Substitutions in a minibinder against flagellar protein FlbD

The surface of FlbD that this binder covers in the models is a patch of strands and loops, with charged, polar and hydrophobic side chains close together. FlbD is a flagellar protein from Bacillales, and the sequence here may be one domain of it.

The target: MIPVTKFNRSTVYVNATLVEQVESTPDTVITLVNGKKLIVRETVEEVLKMVEGYYRRVGLLAVQVQQNAEETDVSE

The starting binder, 88 residues long: SPEKTEMMRILNVMLYLMKEPKPGTFDAMADLTQTLIDIVRNNPGIKHRRELIRLMKKLYRLLKKFNPKDAKEVLRLIREIKRIVEEQ

Predicted structure:
């Protein structure tokens, strides 16, 4: 989940895996895979960094789980 | 004024979205319209507040009821609101 700020200043947590596109026109518009659009105060760069950070964390968690499974097998 | 600038940004985003309406466009625009209403309600120095709120509420109702035949009226309301906001 990544936090974004609507123009009314409320925070919405968005599932990063559901972000289809992010465009700068005239403000940042996030389009979700279901067609929903969010207009947010964060810049395109800020949104992209949060999405990248999410994918990095998910990728790191998957590597850690695999390493733990391999460690368990070896130490049998 | 910072309020005028923010309202103009919101109105311009709505006009952009109306160029290629997609699934979810009207819900996004209704959310933006509620934000406009909140700005006007929270700022007593805005000129023509009653007329702006009247137009914005009408716009909100059309956006929530989704009817493709209303697209011309939606655009007319956005442009009228923008004209009044430009006078601020």

Every structure described here, and every gain, loss or tie in binding, is a computational estimate rather than a measurement. Each candidate is made from the incumbent, the best design so far, and compared with it. All substitutions are in the binder.

The starting design has no reliably modelled position on FlbD, so its loop residue Lys22 has no known partner. Before I put K22R on the order sheet, is it expected to hurt binding?

Prediction: No, it is essentially neutral. The positive charge is preserved, the binder's placement remains uncertain, and the starting design stays the incumbent.

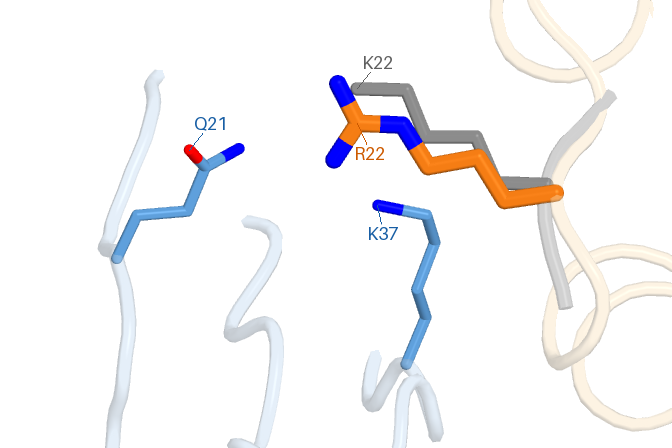
K22R is shown with target Gln21 and Lys37, with the old side chain in gray, the new one in orange and the target's residues in blue. The close-ups each come from a single predicted structure, whose polar contacts are dashed; only those that persist from model to model count as bonds in the text.

Binder Glu6, in helix 1, likewise has no contacts that can be trusted. Is the E6Y variant predicted to bind more strongly?

Prediction: No, it appears to bind more weakly and is dropped. An aromatic ring replaces an acid, but without a dependable complex the cause of the loss is unclear.

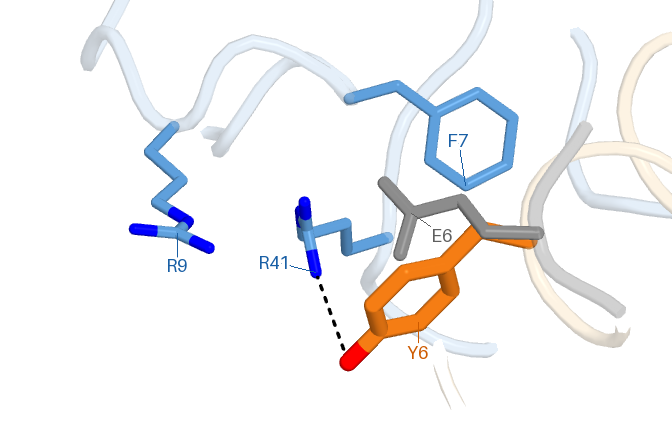
E6Y is shown with target Phe7, Arg9 and Arg41.

Binder Thr25 and Thr35 lie in helix 2, their partners undetermined. Can you tell me whether T25D with T35I improves or worsens predicted binding?

Prediction: The pair worsens it, and neither is kept. The binder still has no clear placement, and the added charge cannot be judged apart from the added hydrophobic group.

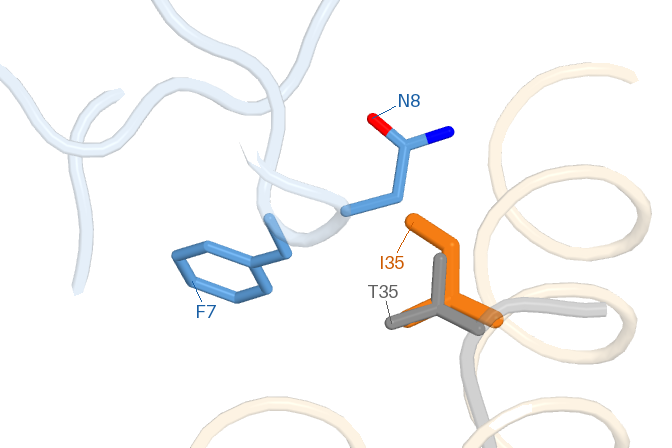
T35I is shown with target Phe7 and Asn8.

E6N and N12L alter helix 1 at positions with no established contacts. Before I order them together, are they expected to hurt binding?

Prediction: Yes, binding suffers, and the incumbent stays. One removes a charge and the other a polar amide, but no reliable structure shows which matters.

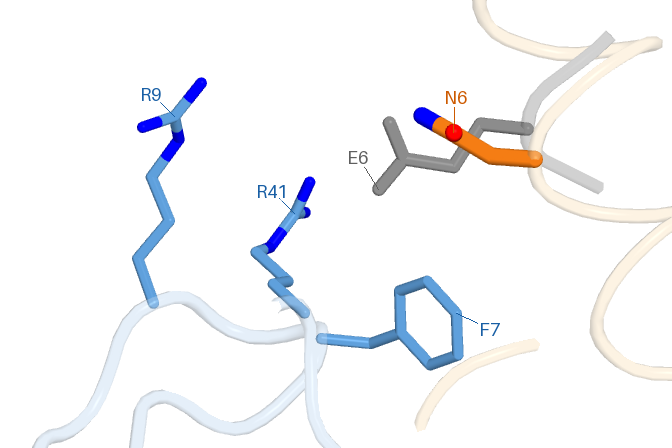
E6N is shown with target Phe7, Arg9 and Arg41.

Binder Ile10 is a hydrophobic residue of helix 1, also without an assigned partner. Is the I10Q variant predicted to bind more strongly?

Prediction: No, it appears weaker and is set aside. The position may prefer a nonpolar side chain, though the complex is too uncertain to show why.

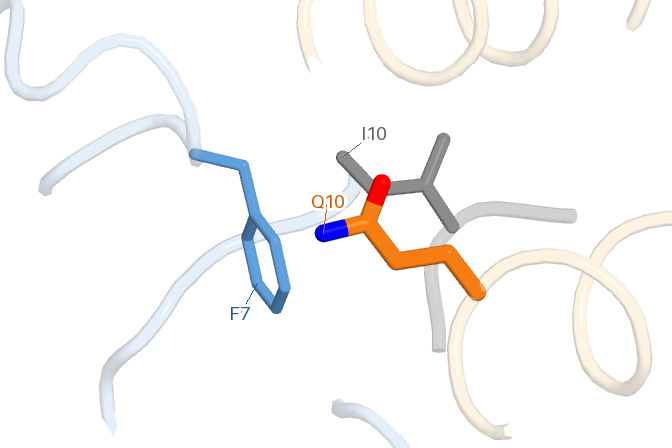
I10Q is shown with target Phe7.

E6D shortens binder Glu6, whose contacts are unresolved, by one methylene group. Does it improve or worsen predicted binding?

Prediction: It improves it greatly, and this candidate becomes the incumbent. The binder now takes a well-defined position, with its Asp6 forming salt bridges to Arg9 and Arg41 in the target's loops. Glutamate carries the same charge, so geometry is the likely difference: the shorter, less flexible aspartate may hold its carboxylate just where these arginines can meet it.

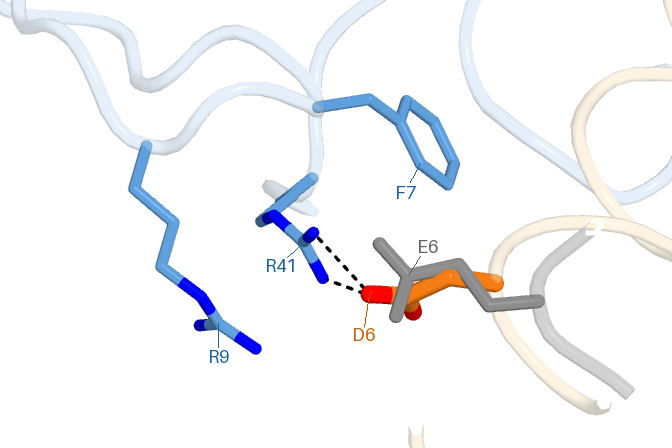
E6D is shown with target Phe7, Arg9 and Arg41.

In helix 1, binder Ile10 rests against target Phe7, while binder Tyr16 hydrogen-bonds to target Glu23 and lies against Glu23 and Thr25. Before I put I10W with Y16K on the order sheet, is the pair expected to hurt binding?

Prediction: Yes, binding suffers badly, and both are discarded. The binder loses its defined position. Tryptophan may be too bulky beside Phe7, and lysine, though opposite in charge to Glu23, lacks tyrosine's flat packing surface. Either substitution could be responsible.

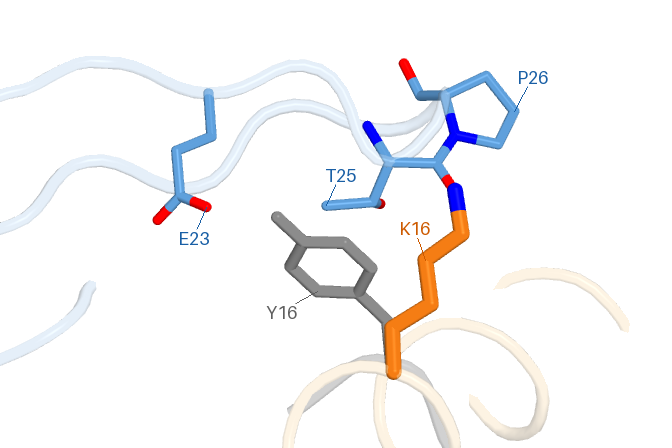
Y16K, overlaid on the incumbent's pose, is shown with target Glu23, Thr25 and Pro26.

Binder Asp31, in helix 2, forms a salt bridge with target Lys6. Is the D31A variant predicted to bind more strongly?

Prediction: No, it appears to bind far more weakly, so Asp31 stays. No dependable complex emerges. Alanine's methyl group cannot pair with lysine, and a loss this large from a single substitution suggests that the salt bridge helps anchor helix 2.

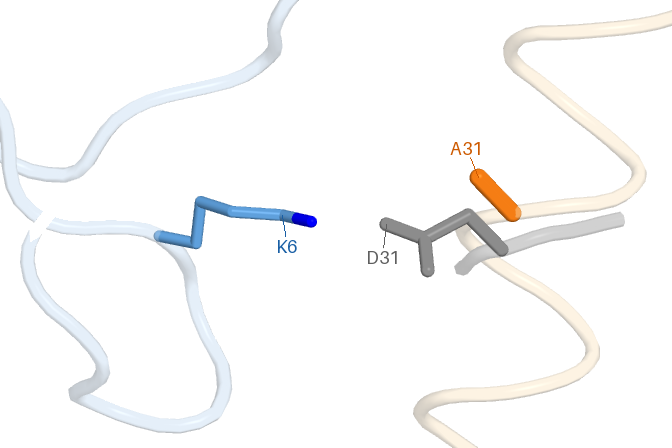
D31A is shown with target Lys6.

Binder Ile10 lies against the aromatic target residue Phe7. Can you tell me whether I10M improves or worsens predicted binding?

Prediction: It improves it, and Met10 joins Asp6 in the incumbent. Methionine meets the same Phe7, so the gain comes with no new partner. Its unbranched, flexible chain may fit the ring better while remaining nonpolar, and it also tends to suit a helix better than isoleucine does.

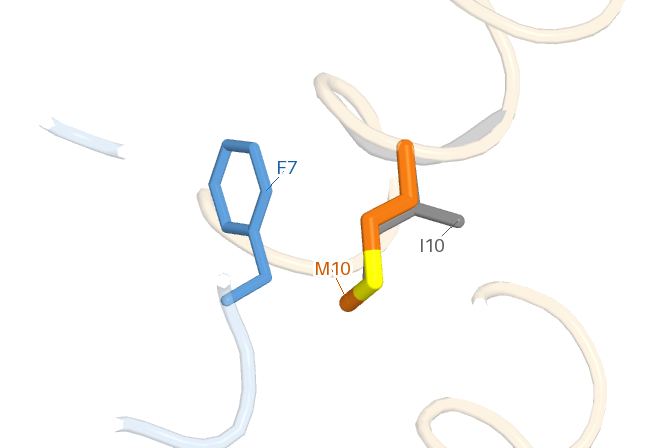
I10M is shown with target Phe7.

Binder Asp6 pairs with target Arg9 and Arg41, and binder Leu17, further along helix 1, only grazes target Val29, Lys37 and Ile39. Before I order D6L with L17F, should I expect them to hurt binding?

Prediction: Yes, severely, and the incumbent stands. The candidate cannot be placed reliably on FlbD. Losing the aspartate's salt bridges is a plausible cause, but crowding by the larger phenylalanine could contribute too.

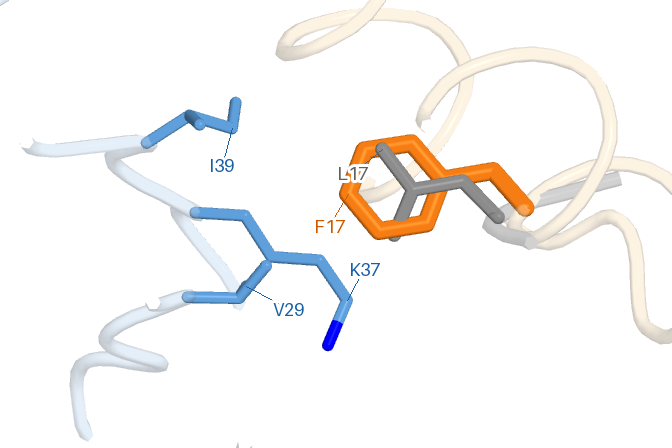
L17F is shown with target Val29, Lys37 and Ile39.

Binder Leu17 brushes target Val29, Lys37 and Ile39, and binder Gly24 in helix 2 makes faint contact with target Gly35 and Lys37. Is the variant carrying L17D and G24Y predicted to bind more strongly?

Prediction: No, it appears far weaker, and neither is carried forward. Its position on the target becomes uncertain. Aspartate may be costly to strip of water beside valine and isoleucine, or tyrosine may not fit where glycine sat. This candidate cannot separate the two effects.

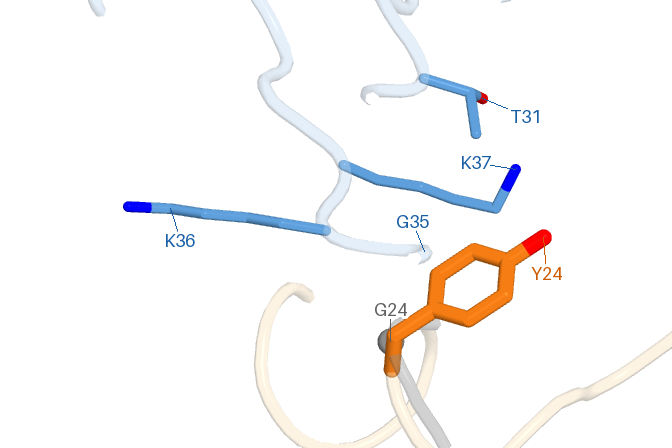
G24Y, overlaid on the incumbent's pose, is shown with target Thr31, Gly35, Lys36 and Lys37.

Binder Lys47 sits in a loop and makes no consistent contact with FlbD. Does K47R improve or worsen predicted binding?

Prediction: Neither; it looks neutral, and Lys47 is retained. Arginine finds no lasting partner either, which fits an exchange of similar charges away from the interface.

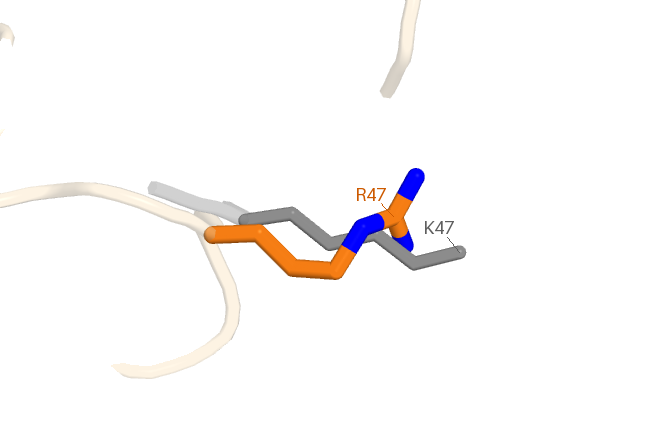
K47R is shown with no target residue near enough to draw.

D6Q puts a neutral amide in place of binder Asp6, the partner of target Arg9 and Arg41. Before it goes on the order sheet, is it expected to hurt binding?

Prediction: Yes, binding suffers greatly, so Asp6 remains. The binder no longer settles into a clear position. Glutamine can form hydrogen bonds but is longer and has no charge to offer the arginines. Taken with the showing of glutamate and tyrosine here, this suggests that the site needs both a negative charge and a short reach.

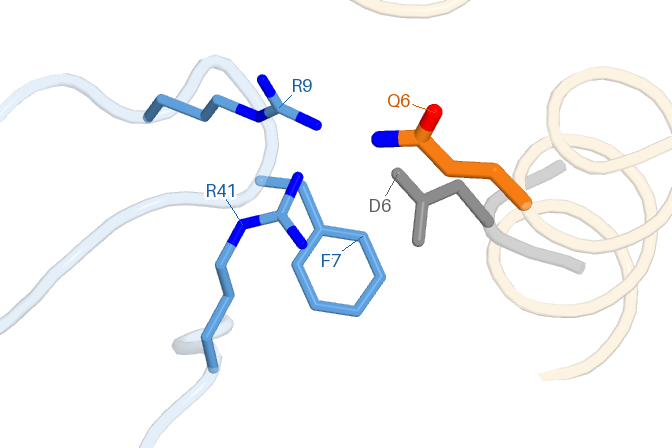
D6Q is shown with target Phe7, Arg9 and Arg41.

Binder Leu32, in helix 2, sits against Ile39 on a target strand. Is the L32M variant predicted to bind more strongly?

Prediction: No, it appears to bind more weakly, and leucine is kept. Methionine still touches Ile39, so the contacts alone do not explain the loss. Leucine's branched shape may fit more snugly, a reminder that methionine's advantage at position 10 need not transfer to another hydrophobic site.

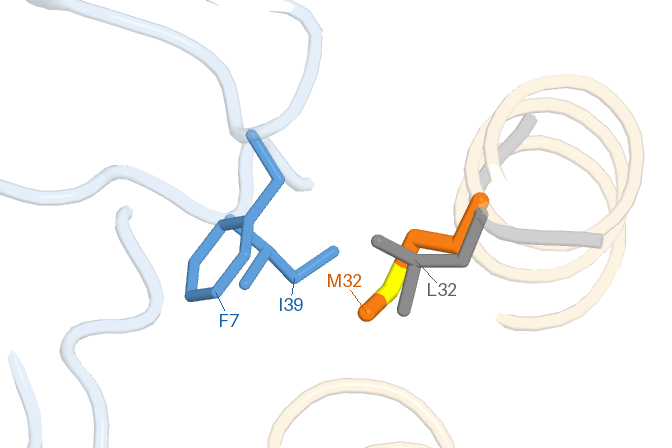
L32M is shown with target Phe7 and Ile39.

The binder's own Arg9, in helix 1, lies against target Phe7 and Asp27, forms a salt bridge with Asp27, and sits near the like charge of target Arg41. Can you tell me whether R9K improves or worsens predicted binding?

Prediction: It worsens it sharply and is rejected. Lysine still touches Phe7 and Asp27, and binder Leu17 gains firmer contact with target Lys37, but the salt bridge is gone. The close approach to Arg41 also disappears, apparently without making up the loss. Arginine's longer side chain and broad guanidinium group probably reach Asp27 in a way that lysine's amine does not.

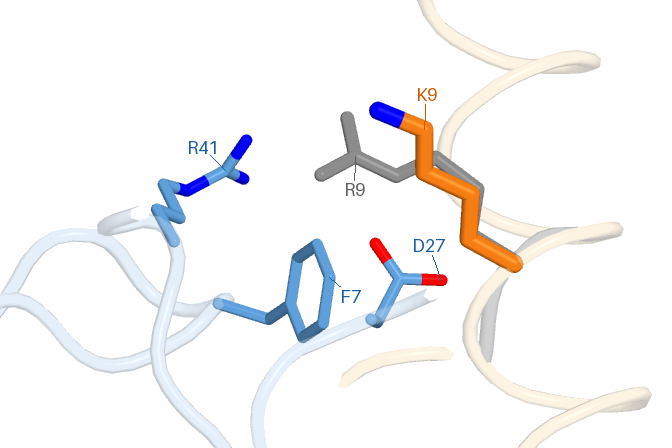
R9K is shown with target Phe7, Asp27 and Arg41.

Binder Met10 nestles against target Phe7, and M10F would give it an aromatic ring of its own. Before I order it, is it expected to hurt binding?

Prediction: Yes, by a large margin, and Met10 stays. The complex is no longer well defined. Aromatic rings can pack well together, but this space may be unable to take a rigid, bulky one. That would also fit the earlier candidate containing I10W, although Y16K clouds that comparison.

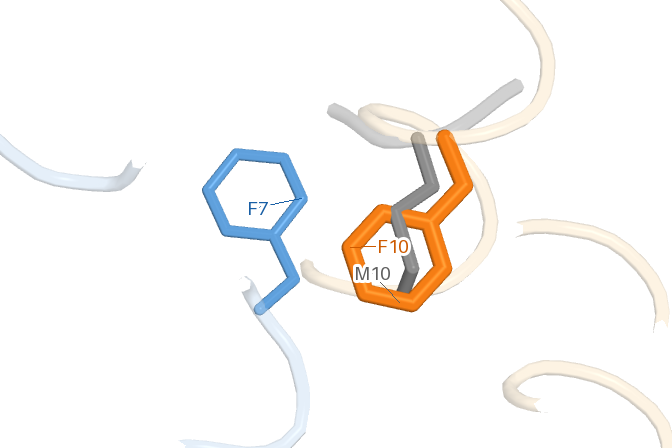
M10F is shown with target Phe7.

Binder loop residue Lys22 has no regular partner, and binder Gly24 only skims target Gly35 and Lys37. Is the variant carrying K22N and G24Q predicted to bind more strongly?

Prediction: Yes, it appears to bind more strongly, and both enter the incumbent. Binder Gln24 now rests on target Gly35, while Asn22 makes no persistent contact. Binder Thr25 gains packing against target Lys37 as binder Ala28 loses it, suggesting a small shift of helix 2. Glutamine may fill a gap left by glycine, and removing a positive charge may help near the target's lysines, but neither substitution can be credited alone.

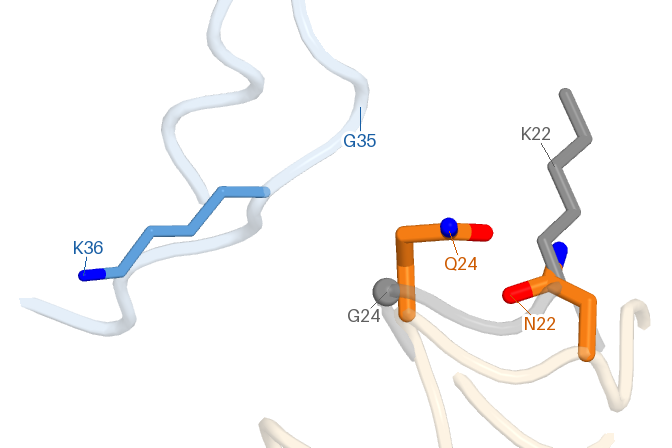
G24Q and K22N are shown with target Gly35 and Lys36.

In this incumbent, binder Asp6 pairs with target Arg41. Binder Arg9, also near Arg41, touches target Phe7 and forms a salt bridge with target Asp27. Does D6L with R9M improve or worsen predicted binding?

Prediction: The pair worsens it greatly and is not kept. No trustworthy binding position remains. Nonpolar side chains cannot replace these salt bridges, and the earlier D6Q and R9K results suggest that both substitutions could contribute.

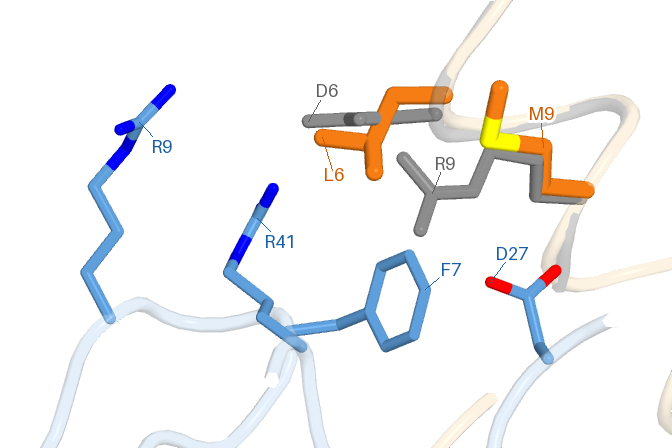
R9M and D6L, overlaid on the incumbent's pose, are shown with target Phe7, Arg9, Asp27 and Arg41.

The best design overall carries E6D, I10M, K22N and G24Q. It is predicted to bind far better than the start, with a confidently modelled interface.

Its sequence: SPEKTDMMRMLNVMLYLMKEPNPQTFDAMADLTQTLIDIVRNNPGIKHRRELIRLMKKLYRLLKKFNPKDAKEVLRLIREIKRIVEEQ

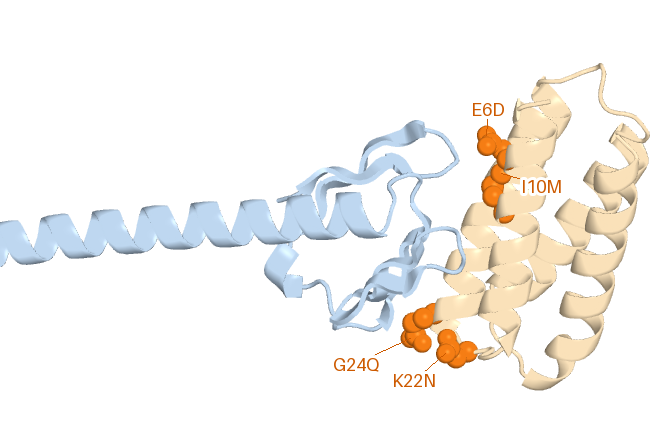
The whole final complex is shown with the target in pale blue, the binder in pale orange and the side chains that differ from the start as orange spheres.

What, then, does FlbD want from a binder? The predictions favor precisely placed charges: a short acid at binder position 6 for target Arg41 and, in some models, target Arg9; arginine at position 9 for target Asp27; and aspartate at position 31 for target Lys6. They also favor nonpolar side chains of particular shapes, with methionine at position 10 against target Phe7 and leucine at position 32 against target Ile39.

Other binder residues complete the modelled interface, though none is tested alone. Val13 lies against target Asp27 and Ile39, and Tyr16 offers a hydrogen bond to target Glu23 and packing against Thr25. The binder's polar Gln24, Thr25 and Thr35 meet target Gly35, Lys37 and Asn8, respectively.

The predictions argue against neutralizing the salt-bridging residues or putting a large ring or a polar amide at position 10. They also caution against assuming that similar side chains are interchangeable: on this surface they favor aspartate over glutamate at binder position 6, arginine over lysine at 9, and leucine over methionine at 32.